Design review: a minibinder for the Gemmatimonadota oxidative damage protection protein

Target sequence: MEQSAEGRVSDSSTFDYRKSATVTPFECRRHPGEDRPALSAPPFKNDLGERIQRNICADCWKDWLTHQTVLMNHFGLDPRKKQSRDFLYEQLRAVLFDEGEVASVDTSQQGSIG

Starting binder, 63 residues: DIEYIKKEKKKLKKYIRKYIRKTGGGLRRFFRRLLRAVEEVEDDDEDAEALLAFILSILRYLP

Co-folded model of the target and the binder:
């Protein structure tokens, strides 16, 4: 007779291991406490893309894409150049994750005159 | 793989052209720049795959 201890693993404190580190419902770092949809897939196949999916809601991603367009227009960035793409990745980290310096793109500064 | 790049370019050009017709102003100009970038990258360019992946990351989450 054998199955003596199997149901024992239901100890909540032990099975609740790493509750503070386990899966939580998605929460956008830029809109804490709000119920917003996550991205259905990482926008990039790398650690950054997974980080974005886990931390940035679809609304914030759409706002980033708009901002990226502003950056490309303001700085004349050519997506064919690796340096331009790398700059945009750096700006993504600065804007969405507060990692690094956000480039100044005050569109009202010069364009608002005209 | 050149054939893979050709297939991806064809798909991306269709998507970008669709957005150009749906948008105006700065967004339309932005999409035209993306379209030109896709059209101008050579199929055997080692950077082509990276460029197309970058553009796809933008288009994947637009209607």
């Amino acid at each position: 007779m054998e199955q003596s201890a199997e149901g024992r693993v239901s100890d909540s404190s032990t099975f609740d291991y790493r509750k503070s580190a386990t899966v939580t419902p998605f929460e956008c770092r830029r809109h804490p406490g709000e119920d917003r949809p996550a991205l259905s897939a990482p926008p990039f196949k790398n650690d950054l893309g997974e980080r974005i999916q886990r931390n940035i809601c679809a609304d914030c991603w759409k706002d980033w894409l708009t901002h990226q367009t502003v950056l490309m227009n303001h700085f004349g960035l050519d997506p064919r150049k690796k340096q331009s793409r790398d700059f945009l990745y750096e700006q993504l980290r600065a804007v969405l994750f507060d990692e690094g310096e956000v480039a100044s793109v005050d569109t009202s500064q010069q364009g608002s005159i005209g | 793989d050149i054939e893979y790049i050709k297939k991806e370019k064809k798909k991306l050009k269709k998507y970008i052209r669709k957005y150009i017709r749906k948008t105006g102003g700065g967004l339309r100009r932005f999409f035209r720049r993306l379209l030109r970038a896709v059209e101008e990258v050579e199929d055997d360019d080692e950077d082509a795959e990276a460029l197309l992946a970058f553009i796809l990351s933008i288009l994947r989450y637009l209607p």

All structures and binding outcomes here are computed predictions, not experimental measurements.

Design 1. Y61H edits the binder's third helix, where Tyr61 rests against target Leu39, Pro43 and Trp61 and hydrogen-bonds to the backbone of target Ala41. The variant's affinity probably stays level with that of the starting binder, which remains the working design. His61 keeps the packing but loses the hydrogen bond, suggesting that a ring against this hydrophobic patch matters more than the bond does.

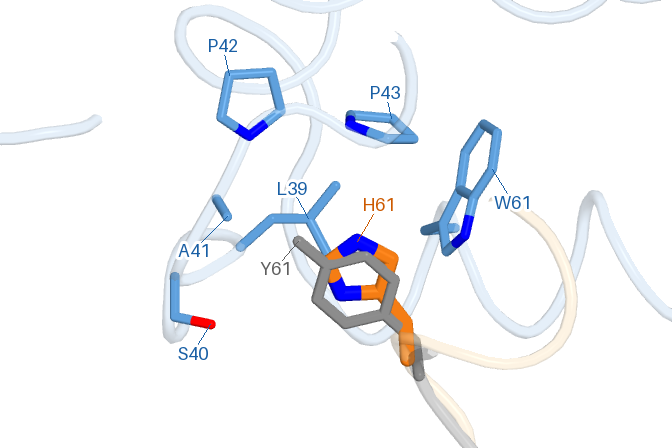
Y61H beside target Leu39, Ala41, Pro43 and Trp61, with the old side chain gray, the new one orange and target residues blue. In every panel, a dashed line is a polar contact in that particular model; the description keeps to bonds found in a majority of the models.

Design 2. A50L enlarges binder Ala50, a third-helix residue that only grazes target Arg85. Versus the working design, the variant is probably the weaker binder, and it is set aside. It has no reliably modelled binding position, so its contacts cannot be read. A branched, nonpolar side chain may fit poorly beside the charged arginine.

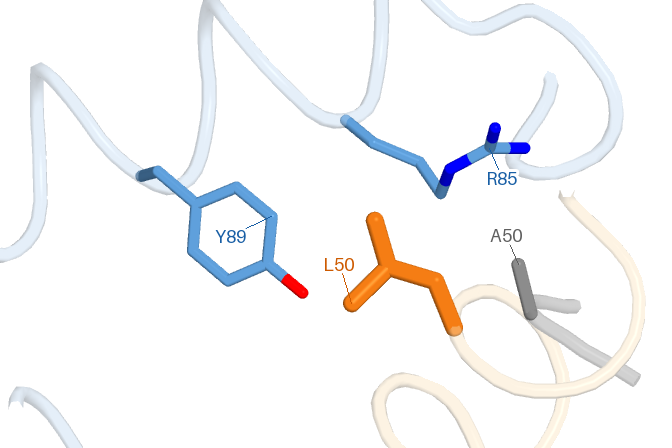
A50L with target Arg85 and Tyr89.

Design 3. A50Q puts a polar side chain at the same binder site, at the edge of target Arg85. The prediction is parity in affinity, so Ala50 stays. Gln50 just brushes target Lys82 and Arg85, while binder Arg33 loses its hydrogen bond to the backbone of target Leu77. Glutamine's flexible, polar end can probably turn toward water, adding little and costing little.

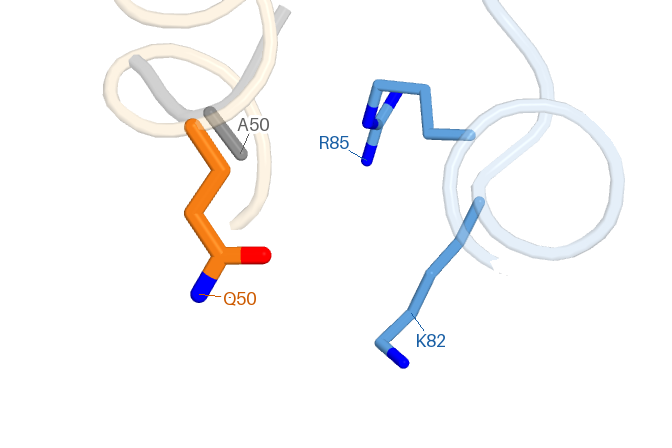
A50Q with target Lys82 and Arg85.

Design 4. L27H changes Leu27 in the binder's second helix, a residue with no consistent target contact. The edit is expected to improve binding, and the variant becomes the working design. His27 has no consistent contact either, so the interface does not explain the gain. An indirect effect on the binder's own structure is possible.

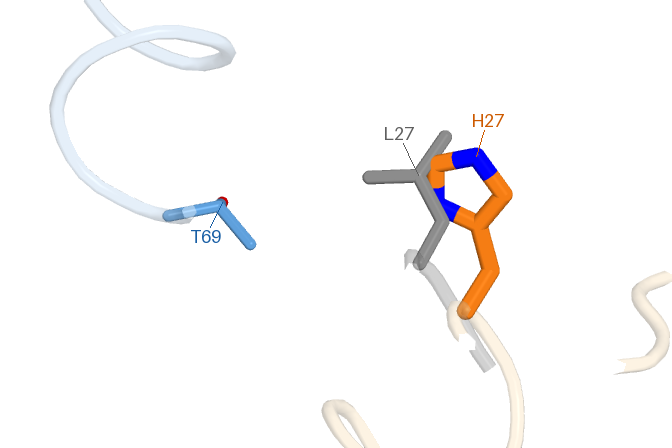
L27H with target Thr69.

Design 5. I58M replaces binder Ile58, which lightly touches target Leu65 and Gln68 from the third helix. Once it is introduced, the predicted interaction with the target weakens, and Ile58 is kept. Met58 makes the same faint contacts, leaving the cause unclear. The stiffer, branched isoleucine may support local packing better than a flexible methionine.

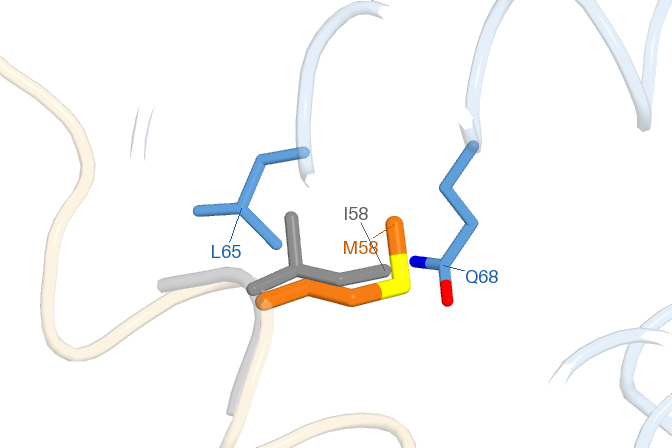
I58M with target Leu65 and Gln68.

Design 6. Y61Q returns to binder Tyr61, which in the model of the current working design only skims target Trp61 and Leu65. Of the two, the better predicted binder is the working design, so the edit is dropped. Gln61 actually packs more closely on those target residues, and binder Glu40 and Leu51 gain packing on target Arg80 and Arg85, respectively. However, binder Ser57 loses target Phe44. Added contacts need not help, and a polar amide is plausibly a poor substitute for a ring on this hydrophobic surface.

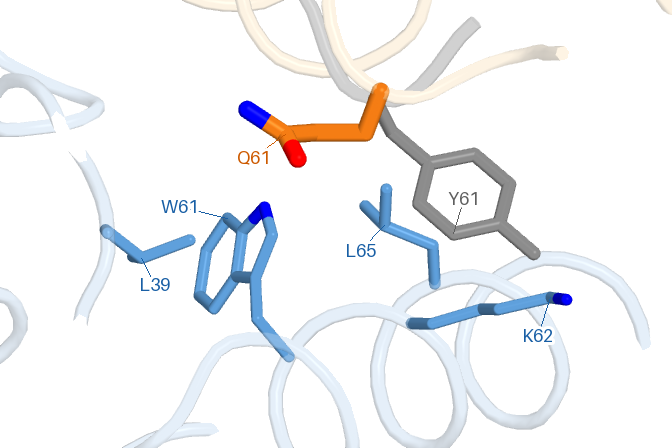
Y61Q with target Leu39, Trp61, Lys62 and Leu65.

Design 7. L51F makes binder Leu51 aromatic, where the third helix lies against target loop residues Pro79 and Arg80. The variant's affinity probably rises far above that of the working design, which it replaces, with His27 carried along. Phe51 has the same partners, and nearby binder Phe54 now also packs on target Met72 and Tyr89. Proline rings and arginine side chains both sit well against an aromatic face. The larger residue may also seat the helix so that Phe54 fits its pocket more fully.

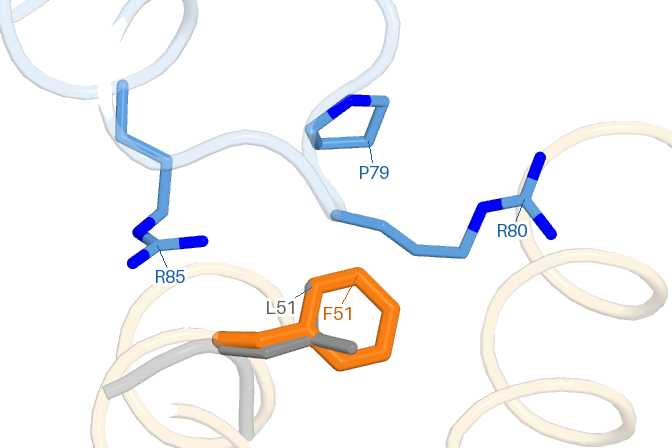
L51F with target Pro79, Arg80 and Arg85.

Design 8. F30M removes the ring of binder Phe30, which lies on target Thr69 and Met72 from the second helix. Versus the working design, the variant is probably the weaker binder, and Phe30 stays. Met30 holds on to Thr69, but both it and binder Phe54 lose target Met72. A slender chain likely covers this part of the target helix less well than a broad ring.

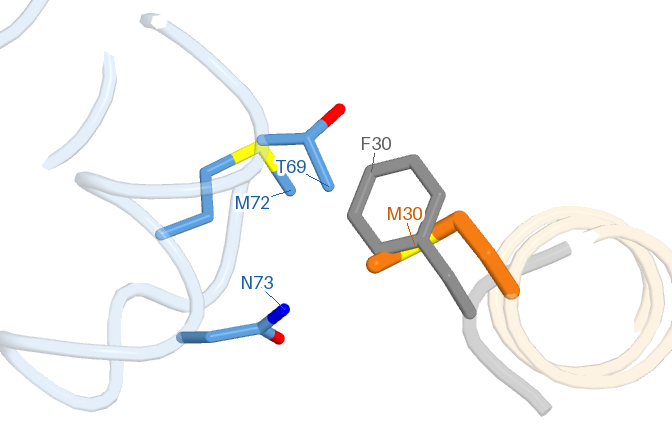
F30M with target Thr69, Met72 and Asn73.

Design 9. Y61M alters binder Tyr61, now again modelled against target Leu39, Pro43 and Trp61 with its hydrogen bond to the target Ala41 backbone. The prediction is a loss of affinity, and the edit is not adopted. Met61 retains Leu39 and Trp61 but gives up Pro43 and the hydrogen bond. Since histidine also lacks that bond without a predicted penalty, the missing ring is the likelier cause. Hydrophobicity alone seems insufficient here.

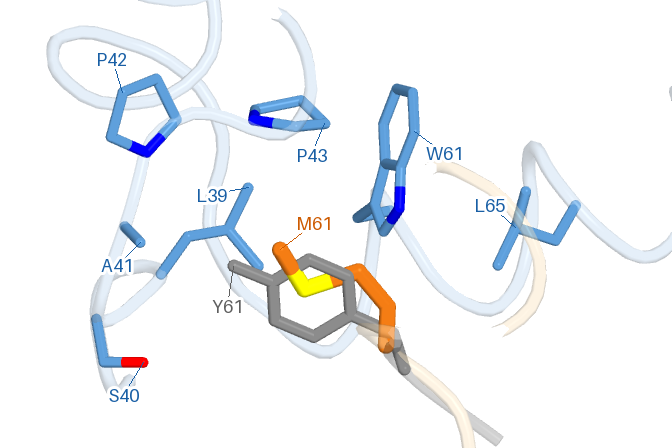
Y61M with target Leu39, Ala41, Pro43, Trp61 and Leu65.

Design 10. D47L takes the charge off binder Asp47, a third-helix residue that forms a salt bridge with target Arg85. The edit is expected to weaken binding severely, so Asp47 remains. The variant cannot be placed on the target with confidence. Leucine is close to aspartate in shape but cannot pair with a positive charge, which points to the salt bridge as an anchor.

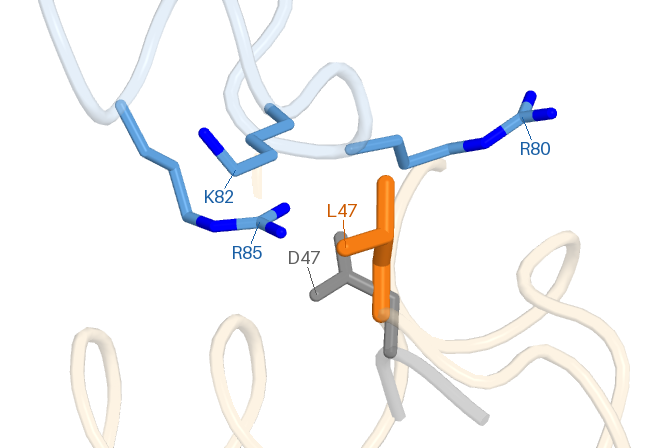
D47L with target Arg80, Lys82 and Arg85.

Design 11. V41I adds one carbon to binder Val41, a residue just past the second helix, in a loop, with no lasting target contact. Once it is introduced, the predicted interaction strengthens, and Ile41 joins His27 and Phe51 in the working design. Ile41 reaches target Arg80, and binder Asp47 now packs on target Arg85 as well as pairing with it. The extra length probably lets the loop lean on the hydrocarbon stem of Arg80.

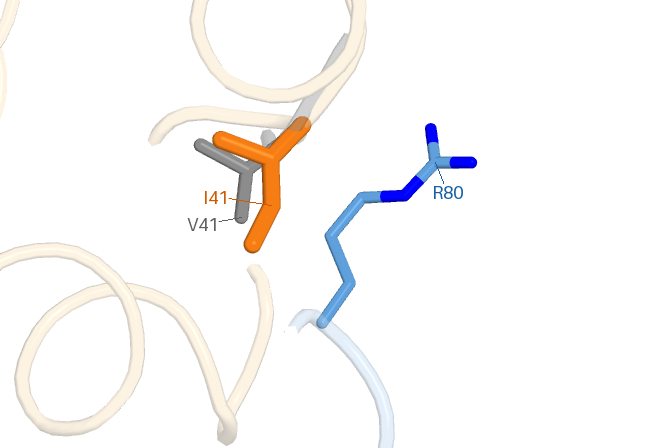
V41I with target Arg80.

Design 12. F30M is repeated with Ile41 in place, where binder Phe30 still covers target Thr69 and Met72. The better predicted binder of the two is the working design, which keeps Phe30. This time Met30 touches both target residues, and binder Asp47 gains packing on target Arg80. Losing Met72 therefore cannot be the whole explanation in design 8. The ring's shape and rigidity more likely account for both results.

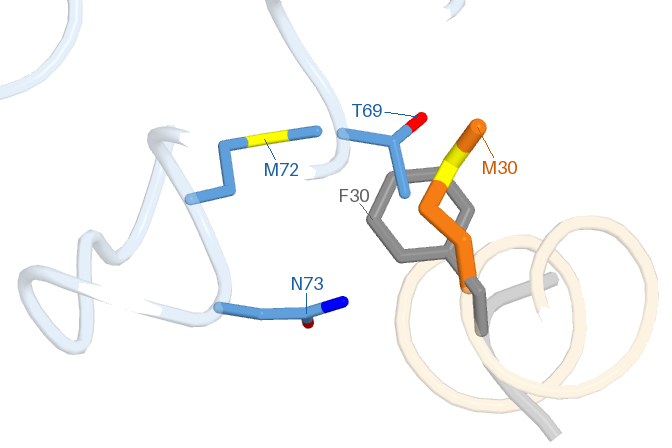
F30M in the Ile41 background, with target Thr69, Met72 and Asn73.

Design 13. A37K lengthens binder Ala37, which sits against target Arg80 from the second helix, and gives it a positive charge. The variant's affinity probably stays level with that of the working design, and Ala37 is retained. Lys37 extends across target Asp78, Pro79 and Arg80 without forming a salt bridge, while binder Phe54 loses target Arg85. The wider contact may be offset by that loss or by repulsion from Arg80.

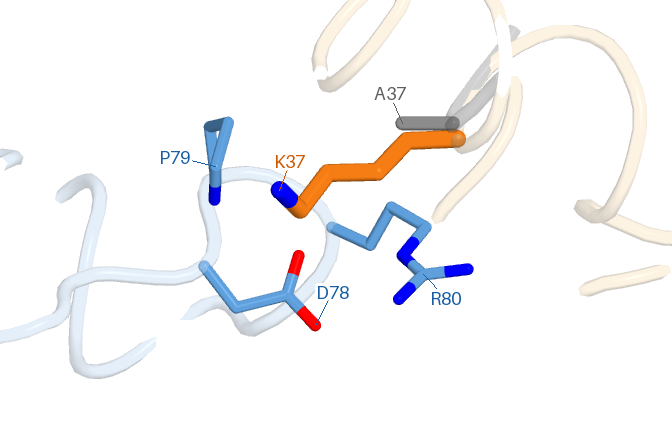
A37K with target Asp78, Pro79 and Arg80.

Design 14. F54E puts an acid in place of binder Phe54, which projects from the third helix into a pocket lined by target Gln68, Met72, Pro79, Arg85, Leu88 and Tyr89. Versus the working design, the variant is probably a far weaker binder, and it is discarded. No dependable binding arrangement emerges. Even with Arg85 nearby, glutamate would likely leave the largely nonpolar pocket underfilled and bury a charge that prefers water.

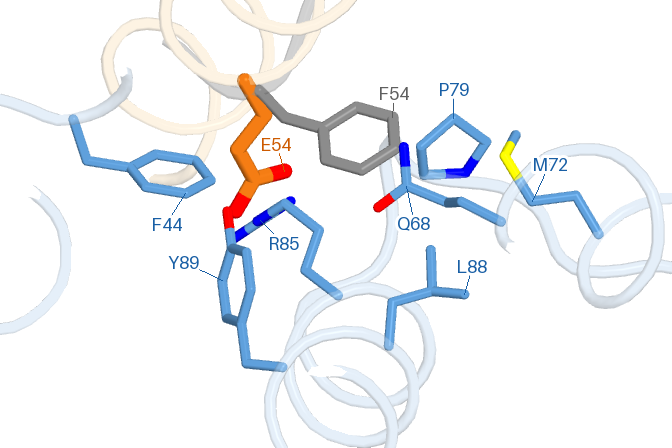
F54E laid onto the working design's pose, with target Phe44, Gln68, Met72, Pro79, Arg85, Leu88 and Tyr89.

Design 15. A50P places proline at binder Ala50, still in only glancing contact with target Arg85. Predicted affinity is about equal, and the working design is unchanged. Pro50 packs on Arg85 while binder Asp47 loses its own packing there, so one contact may simply replace another. Proline often disrupts helices, but it may be tolerated this near the start of one.

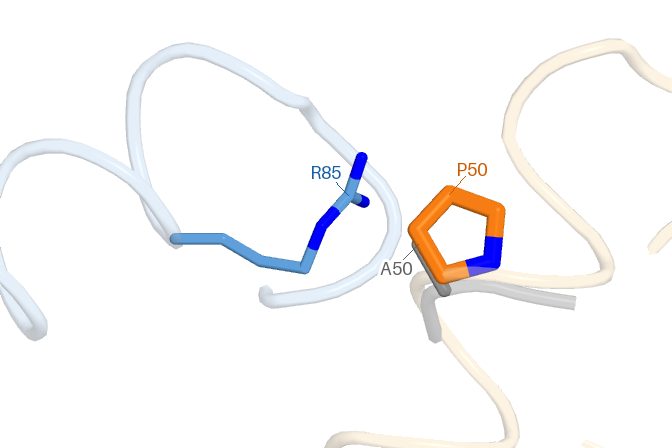
A50P with target Arg85.

Design 16. D47Y swaps binder Asp47, which both packs on and pairs with target Arg85, for a large aromatic residue. The edit is expected to weaken binding sharply and is not kept. Tyr47 lies against target Lys82 instead, with no hold on Arg85. Together with D47L, this suggests that the position needs its negative charge and that neutral packing cannot compensate.

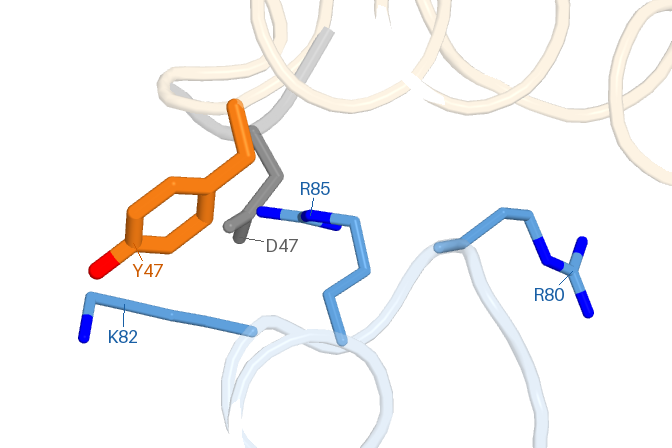
D47Y with target Arg80, Lys82 and Arg85.

Design 17. F54K sets a positive charge at binder Phe54, in the pocket formed by target Gln68, Met72, Pro79, Arg85, Leu88 and Tyr89. Once it is introduced, the predicted interaction weakens drastically, so Phe54 stays. As with glutamate, the binder has no trustworthy modelled position. Lysine might be repelled by Arg85, but similar results with opposite charges suggest that the main problem is losing the buried hydrophobic ring.

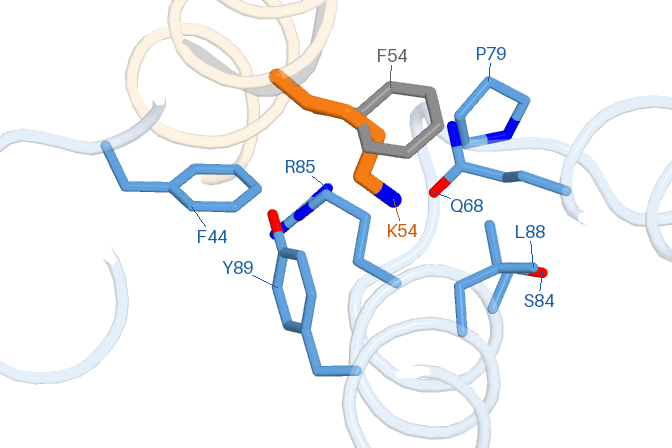
F54K laid onto the working design's pose, with target Phe44, Gln68, Pro79, Arg85, Leu88 and Tyr89.

Design 18. E40D shortens binder Glu40, which forms a salt bridge with target Arg80 from the end of the second helix. Of the two, the working design is predicted to bind better, and Glu40 remains. Asp40 still makes the salt bridge, so the contacts alone do not explain the difference. Its shorter reach may strain the pairing, and aspartate is also less favorable in a helix.

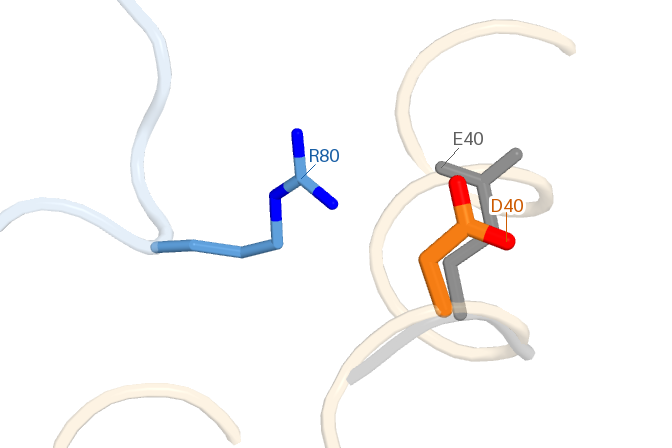
E40D with target Arg80.

The best design overall is design 11, which carries L27H, L51F and V41I. It has a confidently modelled interface and is predicted to bind far better than the starting binder.

Final sequence: DIEYIKKEKKKLKKYIRKYIRKTGGGHRRFFRRLLRAVEEIEDDDEDAEAFLAFILSILRYLP

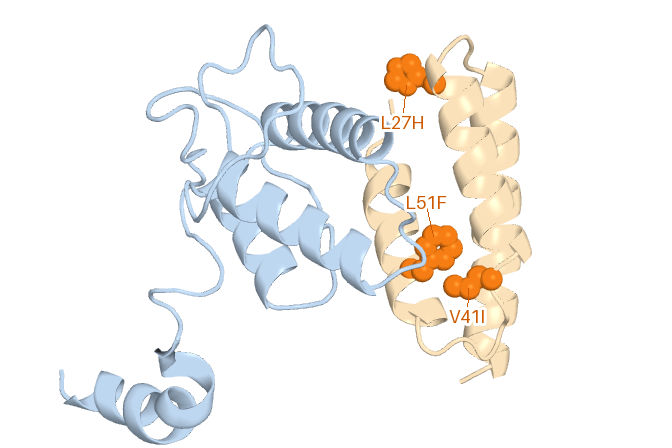
The whole final complex, with the target pale blue, the binder pale orange and the side chains that differ from the start as orange spheres.

For this target, the predictions favor aromatic packing supported by two salt bridges. Binder Phe54 fills the pocket around target Met72, Leu88 and Tyr89. Binder Phe51, the largest predicted gain, covers target Pro79 and Arg80, and binder Phe30 covers target Thr69 and Met72. Binder position 61 prefers a ring, tyrosine or histidine, against target Leu39, Pro43 and Trp61. Binder Asp47 pairs with target Arg85, while target Arg80 is best served by binder Glu40, with Ile41 packed alongside. Binder His27 is also favored, though no contact explains why.

Above all, the predictions argue against a charge at binder position 54 or a neutral hydrophobic residue at 47. They also disfavor methionine at 30, 58 or 61, glutamine at 61, leucine at 50 and aspartate at 40. Binder position 37 tolerates lysine, and 50 tolerates glutamine or proline, but none of these brings a predicted gain.